Side-chain changes in a minibinder against MraZ

This site on the transcriptional regulator MraZ, from the Patescibacteria group, posed a problem of mixed chemistry. Aromatic and aliphatic side chains lay close to several carboxylates, so a binder had to cover greasy surface while accommodating charges that are costly to remove from water. All structures here were predicted, and every binding outcome was computed from their interfaces rather than measured.

Target sequence: MFLGTYCPNLIGKGRIALPKKIREQLVSNKIVLTVGFEKCIFGFDEKDWEEIVKPELSRPFFSDAEGRDLRRKMCMEAMVIKLGAQGRIVIPEAMMEYAGIKDKLTLIGAGDHFEIWENSRWVEYKKKIEKENI

Starting binder, 79 residues: SYMSLEEYVRRLAIALFNRRAFNRIARLLVRGELSDELLERIKRRYERIFIEEFNGSEEEAREFMNRAYRRGKAKARAQ

In silico complex, binder last:
Amino acid sequence: MFLGTYCPNLIGKGRIALPKKIREQLVSNKIVLTVGFEKCIFGFDEKDWEEIVKPELSRPFFSDAEGRDLRRKMCMEAMVIKLGAQGRIVIPEAMMEYAGIKDKLTLIGAGDHFEIWENSRWVEYKKKIEKENI
Amino acid sequence: SYMSLEEYVRRLAIALFNRRAFNRIARLLVRGELSDELLERIKRRYERIFIEEFNGSEEEAREFMNRAYRRGKAKARAQ
Repeated sequence: MFLGTYCPNLIGKGRIALPKKIREQLVSNKIVLTVGFEKCIFGFDEKDWEEIVKPELSRPFFSDAEGRDLRRKMCMEAMVIKLGAQGRIVIPEAMMEYAGIKDKLTLIGAGDHFEIWENSRWVEYKKKIEKENI
Repeated sequence: SYMSLEEYVRRLAIALFNRRAFNRIARLLVRGELSDELLERIKRRYERIFIEEFNGSEEEAREFMNRAYRRGKAKARAQ
């Protein structure tokens, strides 16, 4: 289970070290990154993606064309990332642009997955959720 | 035509929501806490969210919950 809030440093274009607490919960040496809702990046353990998320995401639809389009889009928007030394990963430039990340990011555990946010977007999102609970 | 980025993200969100639903059902089954009344309440809530938040049809919402229930039962038995 992925837990906690972290602010890892960007070491270069898109390069971060995954927090130790996040790395310890991975069962494989690869992750899947994809664009997520709320203009952030979702991260999954590769085994979890292949066994649980990908099958549900790839379900047949009314037409084979919709299924093919979804599978093509999944291949365009999701990427398998190998962990480097000390848990380093390179976030694809397109995902950095989608999330609006230039210099500061926030990485959060979200239970079954983790999320990578531009820092100010995360702050705004938290405020929105707190207001909706009140 | 091809699938928009927004539709991809929507379908990804639905997949994660289905996982959340079947995990809750599995936990309640393992703990012996899933009464018929509670199950119907869960179904109504999750189906309402599916329709309102994901712009789905009532038929799609029922299919969503049918899958979540079946997957939740299968997961509970595997434990």

The binder laid helix 1 across the target's strands and neighbouring helices, while helix 3 reached target E56. Each trial mutated the incumbent, the best binder so far.

Trial 1. N18→R replaced a helix 1 asparagine that only grazed target E56. The mutation was predicted to destabilize the complex severely. The variant could not be placed reliably, so no contacts explained why an arginine fared so poorly beside an acid.

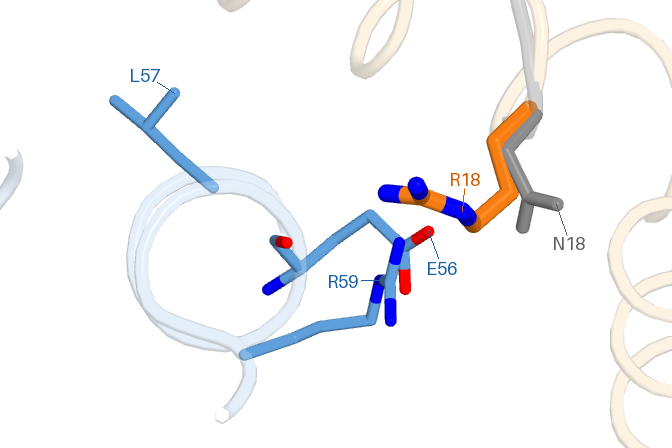
Binder N18→R overlaid on the incumbent's pose, with the old side chain gray, the new one orange and target E56, L57 and R59 blue. Only one of the repeated predictions is pictured each time, with dashes for its possible hydrogen bonds; only those that persist from model to model count as bonds in the text.

Trial 2. L5→F enlarged a leucine early in helix 1 that rested against target K73, E77 and Y98. The predicted loss was large. No dependable binding geometry emerged; perhaps the rigid ring did not fit the space that leucine occupied.

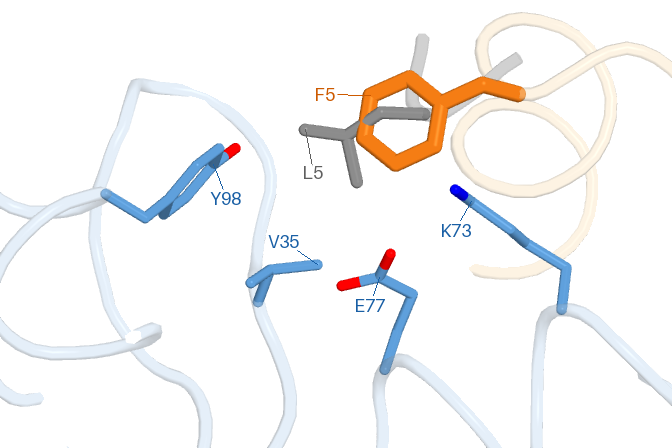
Binder L5→F overlaid on the incumbent's pose, near target V35, K73, E77 and Y98.

Trial 3. R19→F removed a helix 1 arginine that touched target I52 and formed salt bridges with D48 and D112. This was predicted to stabilize the complex, and the variant became the incumbent. The ring lay against target D48, E51, I52 and D112. Covering I52 and the acids' methylene groups was probably worth more than ion pairs competing with water.

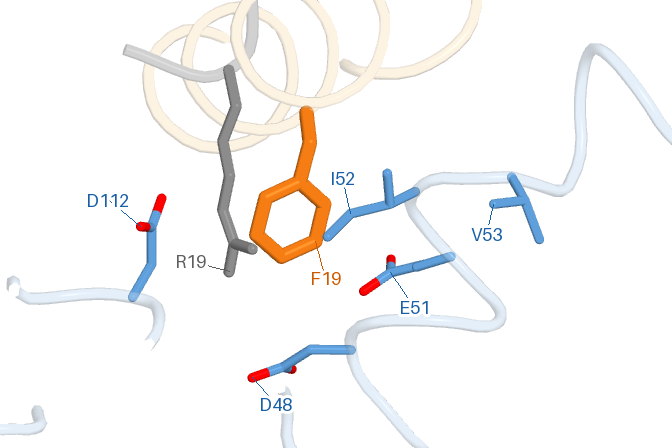
Binder R19→F among target D48, E51, I52 and D112.

Trial 4. A13→G and F22→Y altered helix 1 residues touching target F37 and E51, respectively. By the model, the pair was far less likely to bind. The binder shifted, G13 scarcely reached F37, and Y22 met target I52. Glycine may have loosened the helix, but the two effects were not separated here.

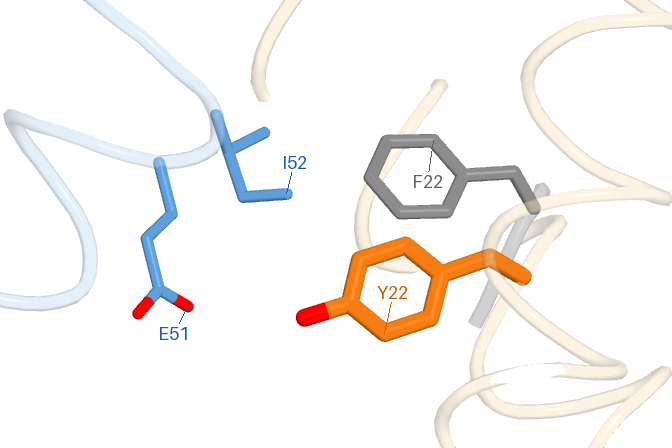
Binder F22→Y beside target E51 and I52.

Trial 5. Y2→S changed a loop residue with no persistent target partner, while R20→I removed a helix 1 salt bridge to target D112. A large predicted loss followed. The binder's placement became uncertain; losing the charge pair was a plausible but unisolated cause.

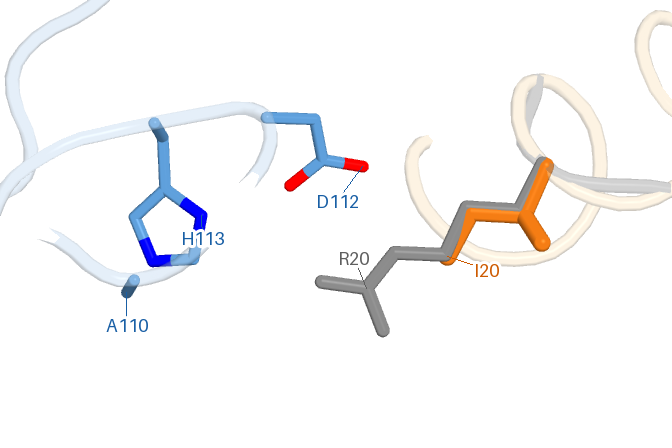
Binder R20→I overlaid on the incumbent's pose, near target A110, D112 and H113.

Trial 6. L5→R and F22→N replaced the leucine against target V35, E77 and Y98 and the ring against E51. Together they were predicted to destabilize the complex. R5 kept V35 and Y98 and paired with E77, but N22 had no lasting contact, and binder F19 lost target D48. The new salt bridge apparently did not repay the lost nonpolar packing.

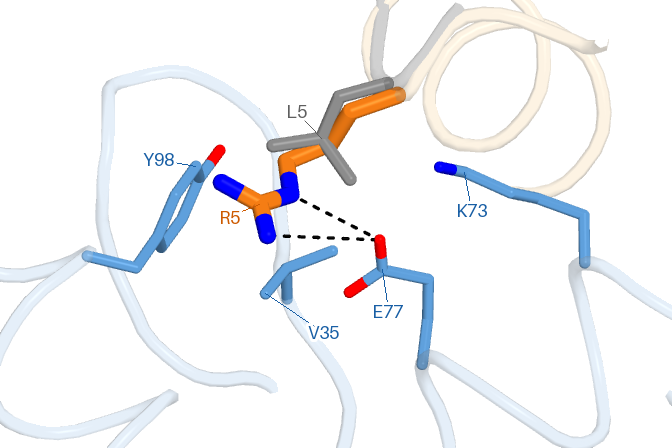
Binder L5→R among target V35, K73, E77 and Y98.

Trial 7. F22→Y, now alone, added a hydroxyl to the ring touching target E51. The result was a predicted loss. Y22 hydrogen-bonded to E51, but binder F19 lost target D48 and binder E7 approached the like-charged target E66, changes that may have outweighed the bond. The steeper loss in trial 4 suggested that A13→G had added a cost there.

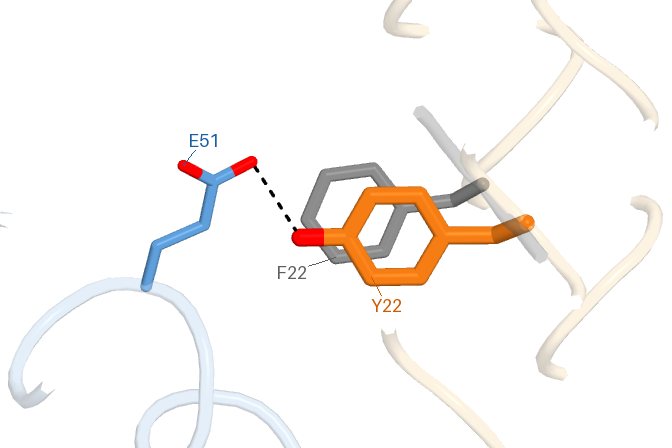
Binder F22→Y beside target E51.

Trial 8. F19→K put a positive charge where the ring met target D48, E51, I52 and D112. The model rated this variant less likely to bind. K19 formed salt bridges with D48 and E51, yet ranked below phenylalanine as arginine had, suggesting that this acidic neighbourhood rewarded a broad nonpolar face over a complementary charge.

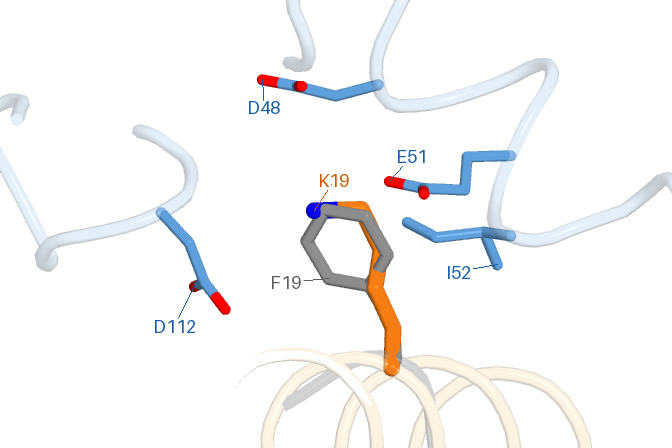
Binder F19→K among target D48, E51, I52 and D112.

Trial 9. F17→L changed a helix 1 residue with no regular target contact, and F19→W enlarged the ring against target D48, E51, I52 and D112. The pair brought a predicted gain, and both were carried forward. W19 gave up E51 but reached target F44 and V53. Binder A15 and N18 settled against target E56, although binder R20 and K75 lost salt bridges. The indole's reach into hydrophobic surface was the likeliest reason, but L17 may have contributed.

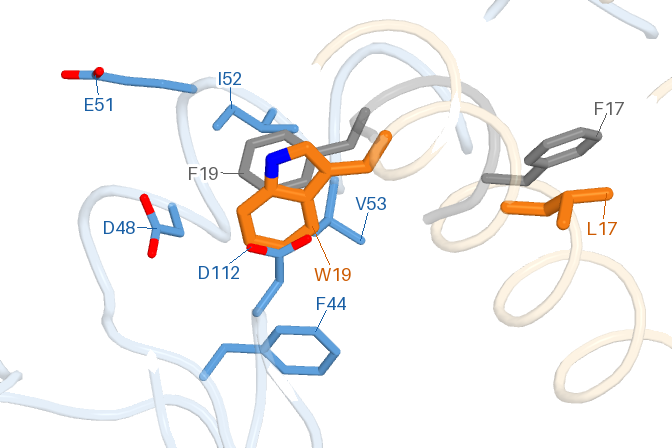
Binder F19→W and F17→L, with target F44, D48, I52, V53 and D112.

Trial 10. V9→N introduced an amide where helix 1 lay over target strand residues V35, G36 and F37. It was predicted to destabilize the complex. N9 retained only F37, and binder L5 lost target V35 and E77. Despite new contacts elsewhere, a polar group was probably a poor cover for this nonpolar stretch.

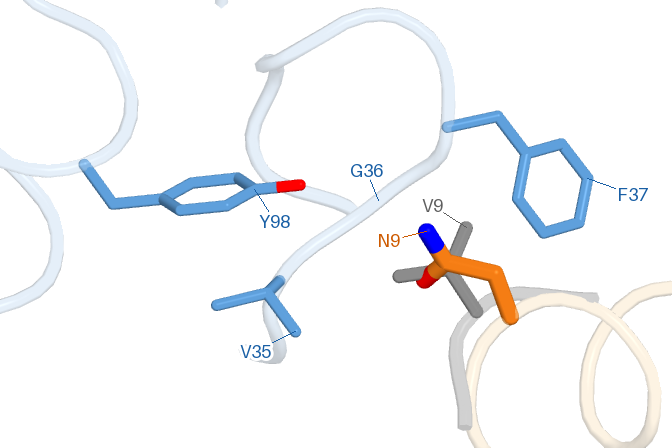
Binder V9→N near target V35, G36, F37 and Y98.

Trial 11. L12→Y replaced a helix 1 leucine against target F42 and L57, and W19→Y replaced the indole against F44, D48, I52, V53 and D112. Binding became far less likely, by the model. No trustworthy arrangement was found. A bulky, hydroxyl-bearing ring may have suited position 12 poorly, though losing tryptophan could also have mattered.

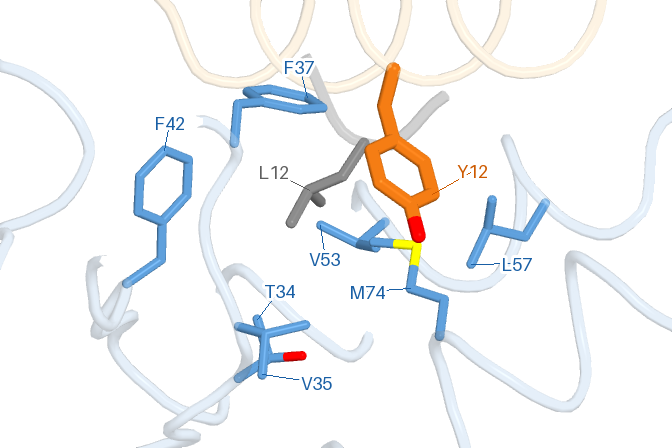
Binder L12→Y with target F37, F42, V53, L57 and M74.

Trial 12. L12→F changed the same leucine beside target F42 and L57, while I14→V shortened a helix 1 residue touching target F61. They were predicted to destabilize the complex greatly. The binder moved: F12 met target M74 instead, V14 lost steady contact, and W19 left target F44. Crowding at position 12 would fit both this trial and the previous one, though neither isolated it.

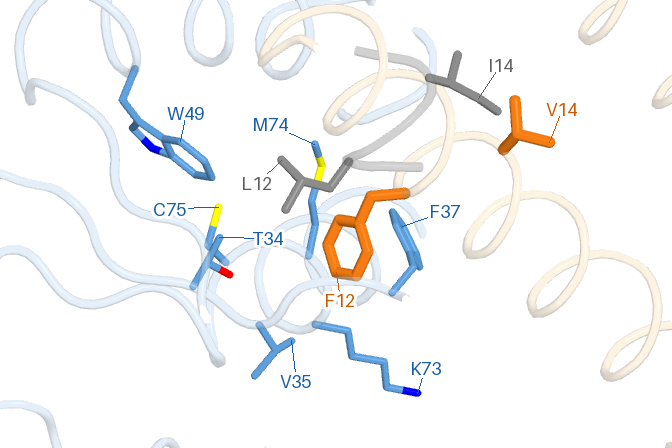
Binder L12→F and I14→V, with target V35, F37, W49 and M74.

Trial 13. W19→F shrank the ring spanning target F44, D48, I52, V53 and D112, and F64→L changed a helix 3 residue against target F61. The outcome was a large predicted loss. F19 kept the same neighbours, whereas binder L64 and R67 both lost F61. That pointed to weakened support from helix 3, without excluding a cost from the smaller ring.

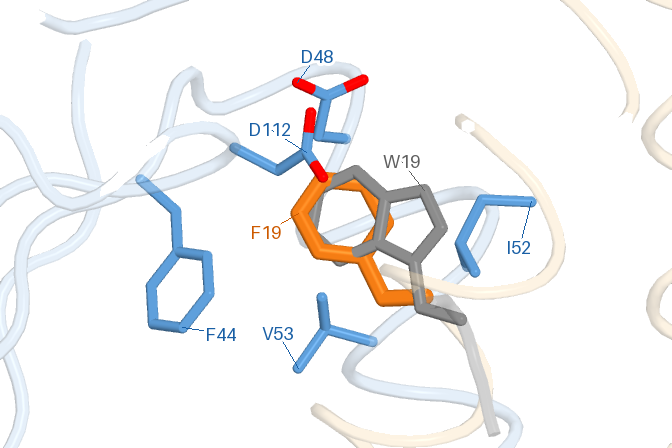
Binder W19→F among target F44, D48, I52, V53 and D112.

Trial 14. Y2→I replaced a loop tyrosine that brushed target D69, and V9→I lengthened the valine over V35, G36 and F37. The model judged the variant much less likely to bind. It had no well-defined position on the target. There may have been little spare room against G36, although position 2 had also changed.

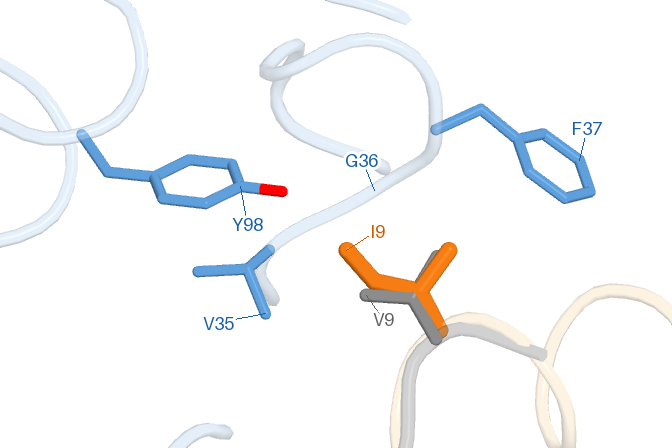
Binder V9→I overlaid on the incumbent's pose, near target V35, G36 and F37.

Trial 15. L5→F and L16→F enlarged two helix 1 leucines, the first against target V35, E77 and Y98, the second against F42, F44 and H113. The predicted loss was severe. No reliable complex emerged, but L5→F alone had done the same earlier, so little could be inferred about F16.

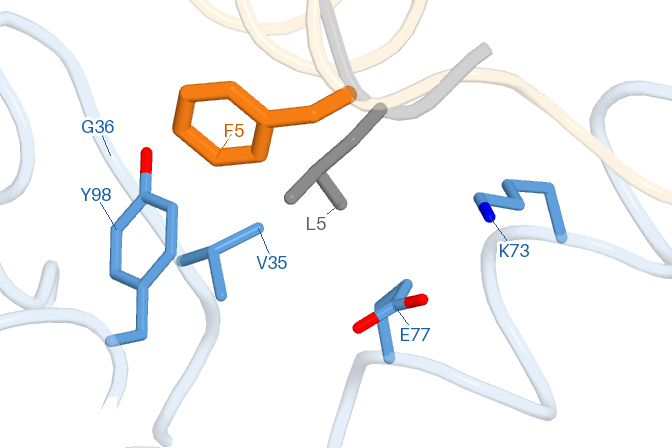
Binder L5→F overlaid on the incumbent's pose, near target V35, G36, E77 and Y98.

Trial 16. A13→G changed an alanine that by now had no consistent target contact, and N23→K replaced a helix 1 asparagine just within reach of target D112. The pair was predicted to stabilize the complex and passed into the incumbent. K23 lay against D112 and formed a salt bridge, the probable though unisolated source of the gain. G13 stayed clear of the target; unlike in trial 4, there was no F37 contact to lose.

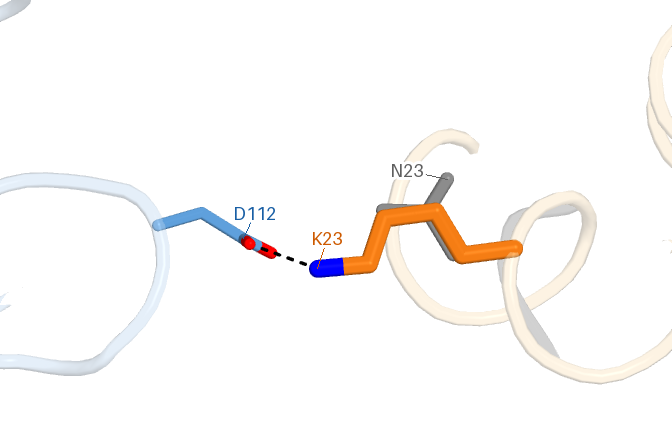
Binder N23→K beside target D112.

Trial 17. Y8→D removed a helix 1 tyrosine that hydrogen-bonded to target T34 and lay against V35, K73, M74 and E77. This left the binder far less likely to bind, by the model. Its placement was unresolved. Aspartate presumably could neither fill the ring's space nor reach T34, and would bring negative charge near E77.

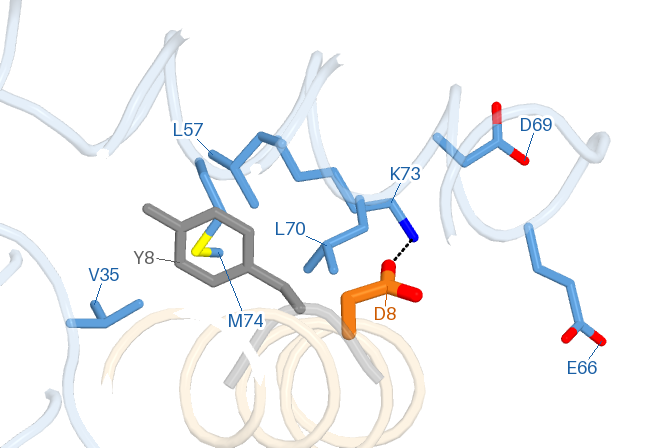
Binder Y8→D with target V35, L70, K73 and M74.

Trial 18. L16→P replaced the leucine seated against target F42 and F44. Marked destabilization of the complex was predicted. No credible docking remained, probably because proline both removed hydrophobic bulk and, lacking a backbone NH, disrupted the main binding helix.

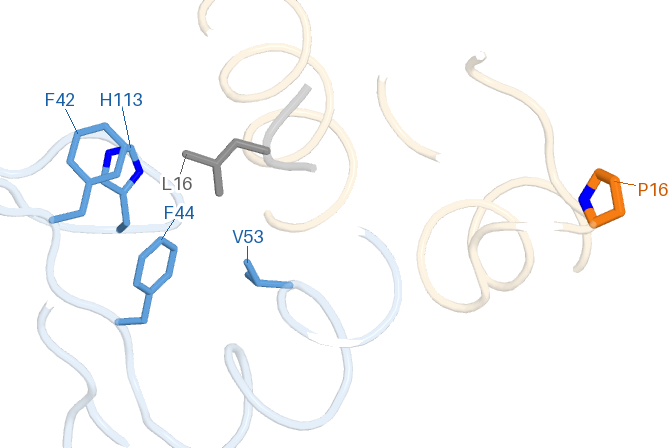
Binder L16→P overlaid on the incumbent's pose, near target F42, F44, V53 and H113.

Trial 19. R71→F replaced a helix 3 arginine that paired with target E56 and hydrogen-bonded to the backbone of I52. A predicted loss resulted. F71 only skimmed target E56 and R59, and binder L12 lost target W49. The exchange favored at position 19 seemed here to sacrifice polar bonds without gaining useful packing.

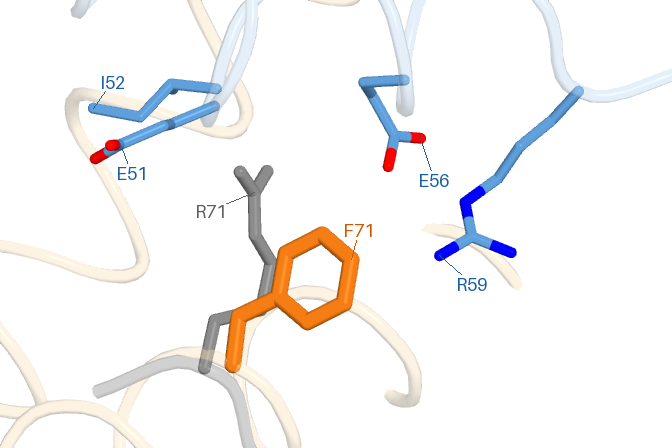
Binder R71→F near target E51, I52, E56 and R59.

The best design was the incumbent from trial 16, carrying A13→G, F17→L, R19→W and N23→K. By the model, it was far more likely to bind than the start, and its interface was predicted with confidence.

Final sequence: SYMSLEEYVRRLGIALLNWRAFKRIARLLVRGELSDELLERIKRRYERIFIEEFNGSEEEAREFMNRAYRRGKAKARAQ

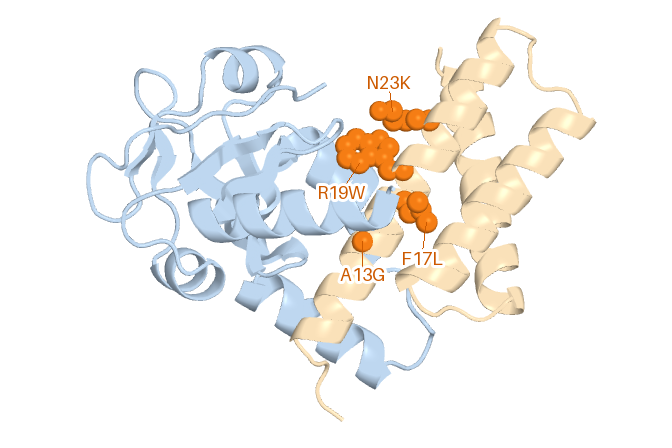
The final complex, with the target pale blue, the binder pale orange and side chains that differ from the start as orange spheres.

Overall, the predictions favored a closely fitted hydrophobic face on binder helix 1: L5 and V9 over the target's V35 to F37 strand, Y8 bonded to target T34, and L12 and L16 against the aromatic patch around target F42. Binder position 19 did best with a large aromatic, tryptophan in the best design, despite the nearby acids. Positive charge suited binder K23 beside target D112, and binder R67 and R71 beside target E56. Phenylalanine was preferred to tyrosine at binder position 22 and was probably worth keeping at 64. The predictions argued against a ring at 5 or 71, aspartate at 8, asparagine at 9, proline at 16 and positive charge at 19, and, less certainly because those mutations came in pairs, against extra bulk at 9 or 12.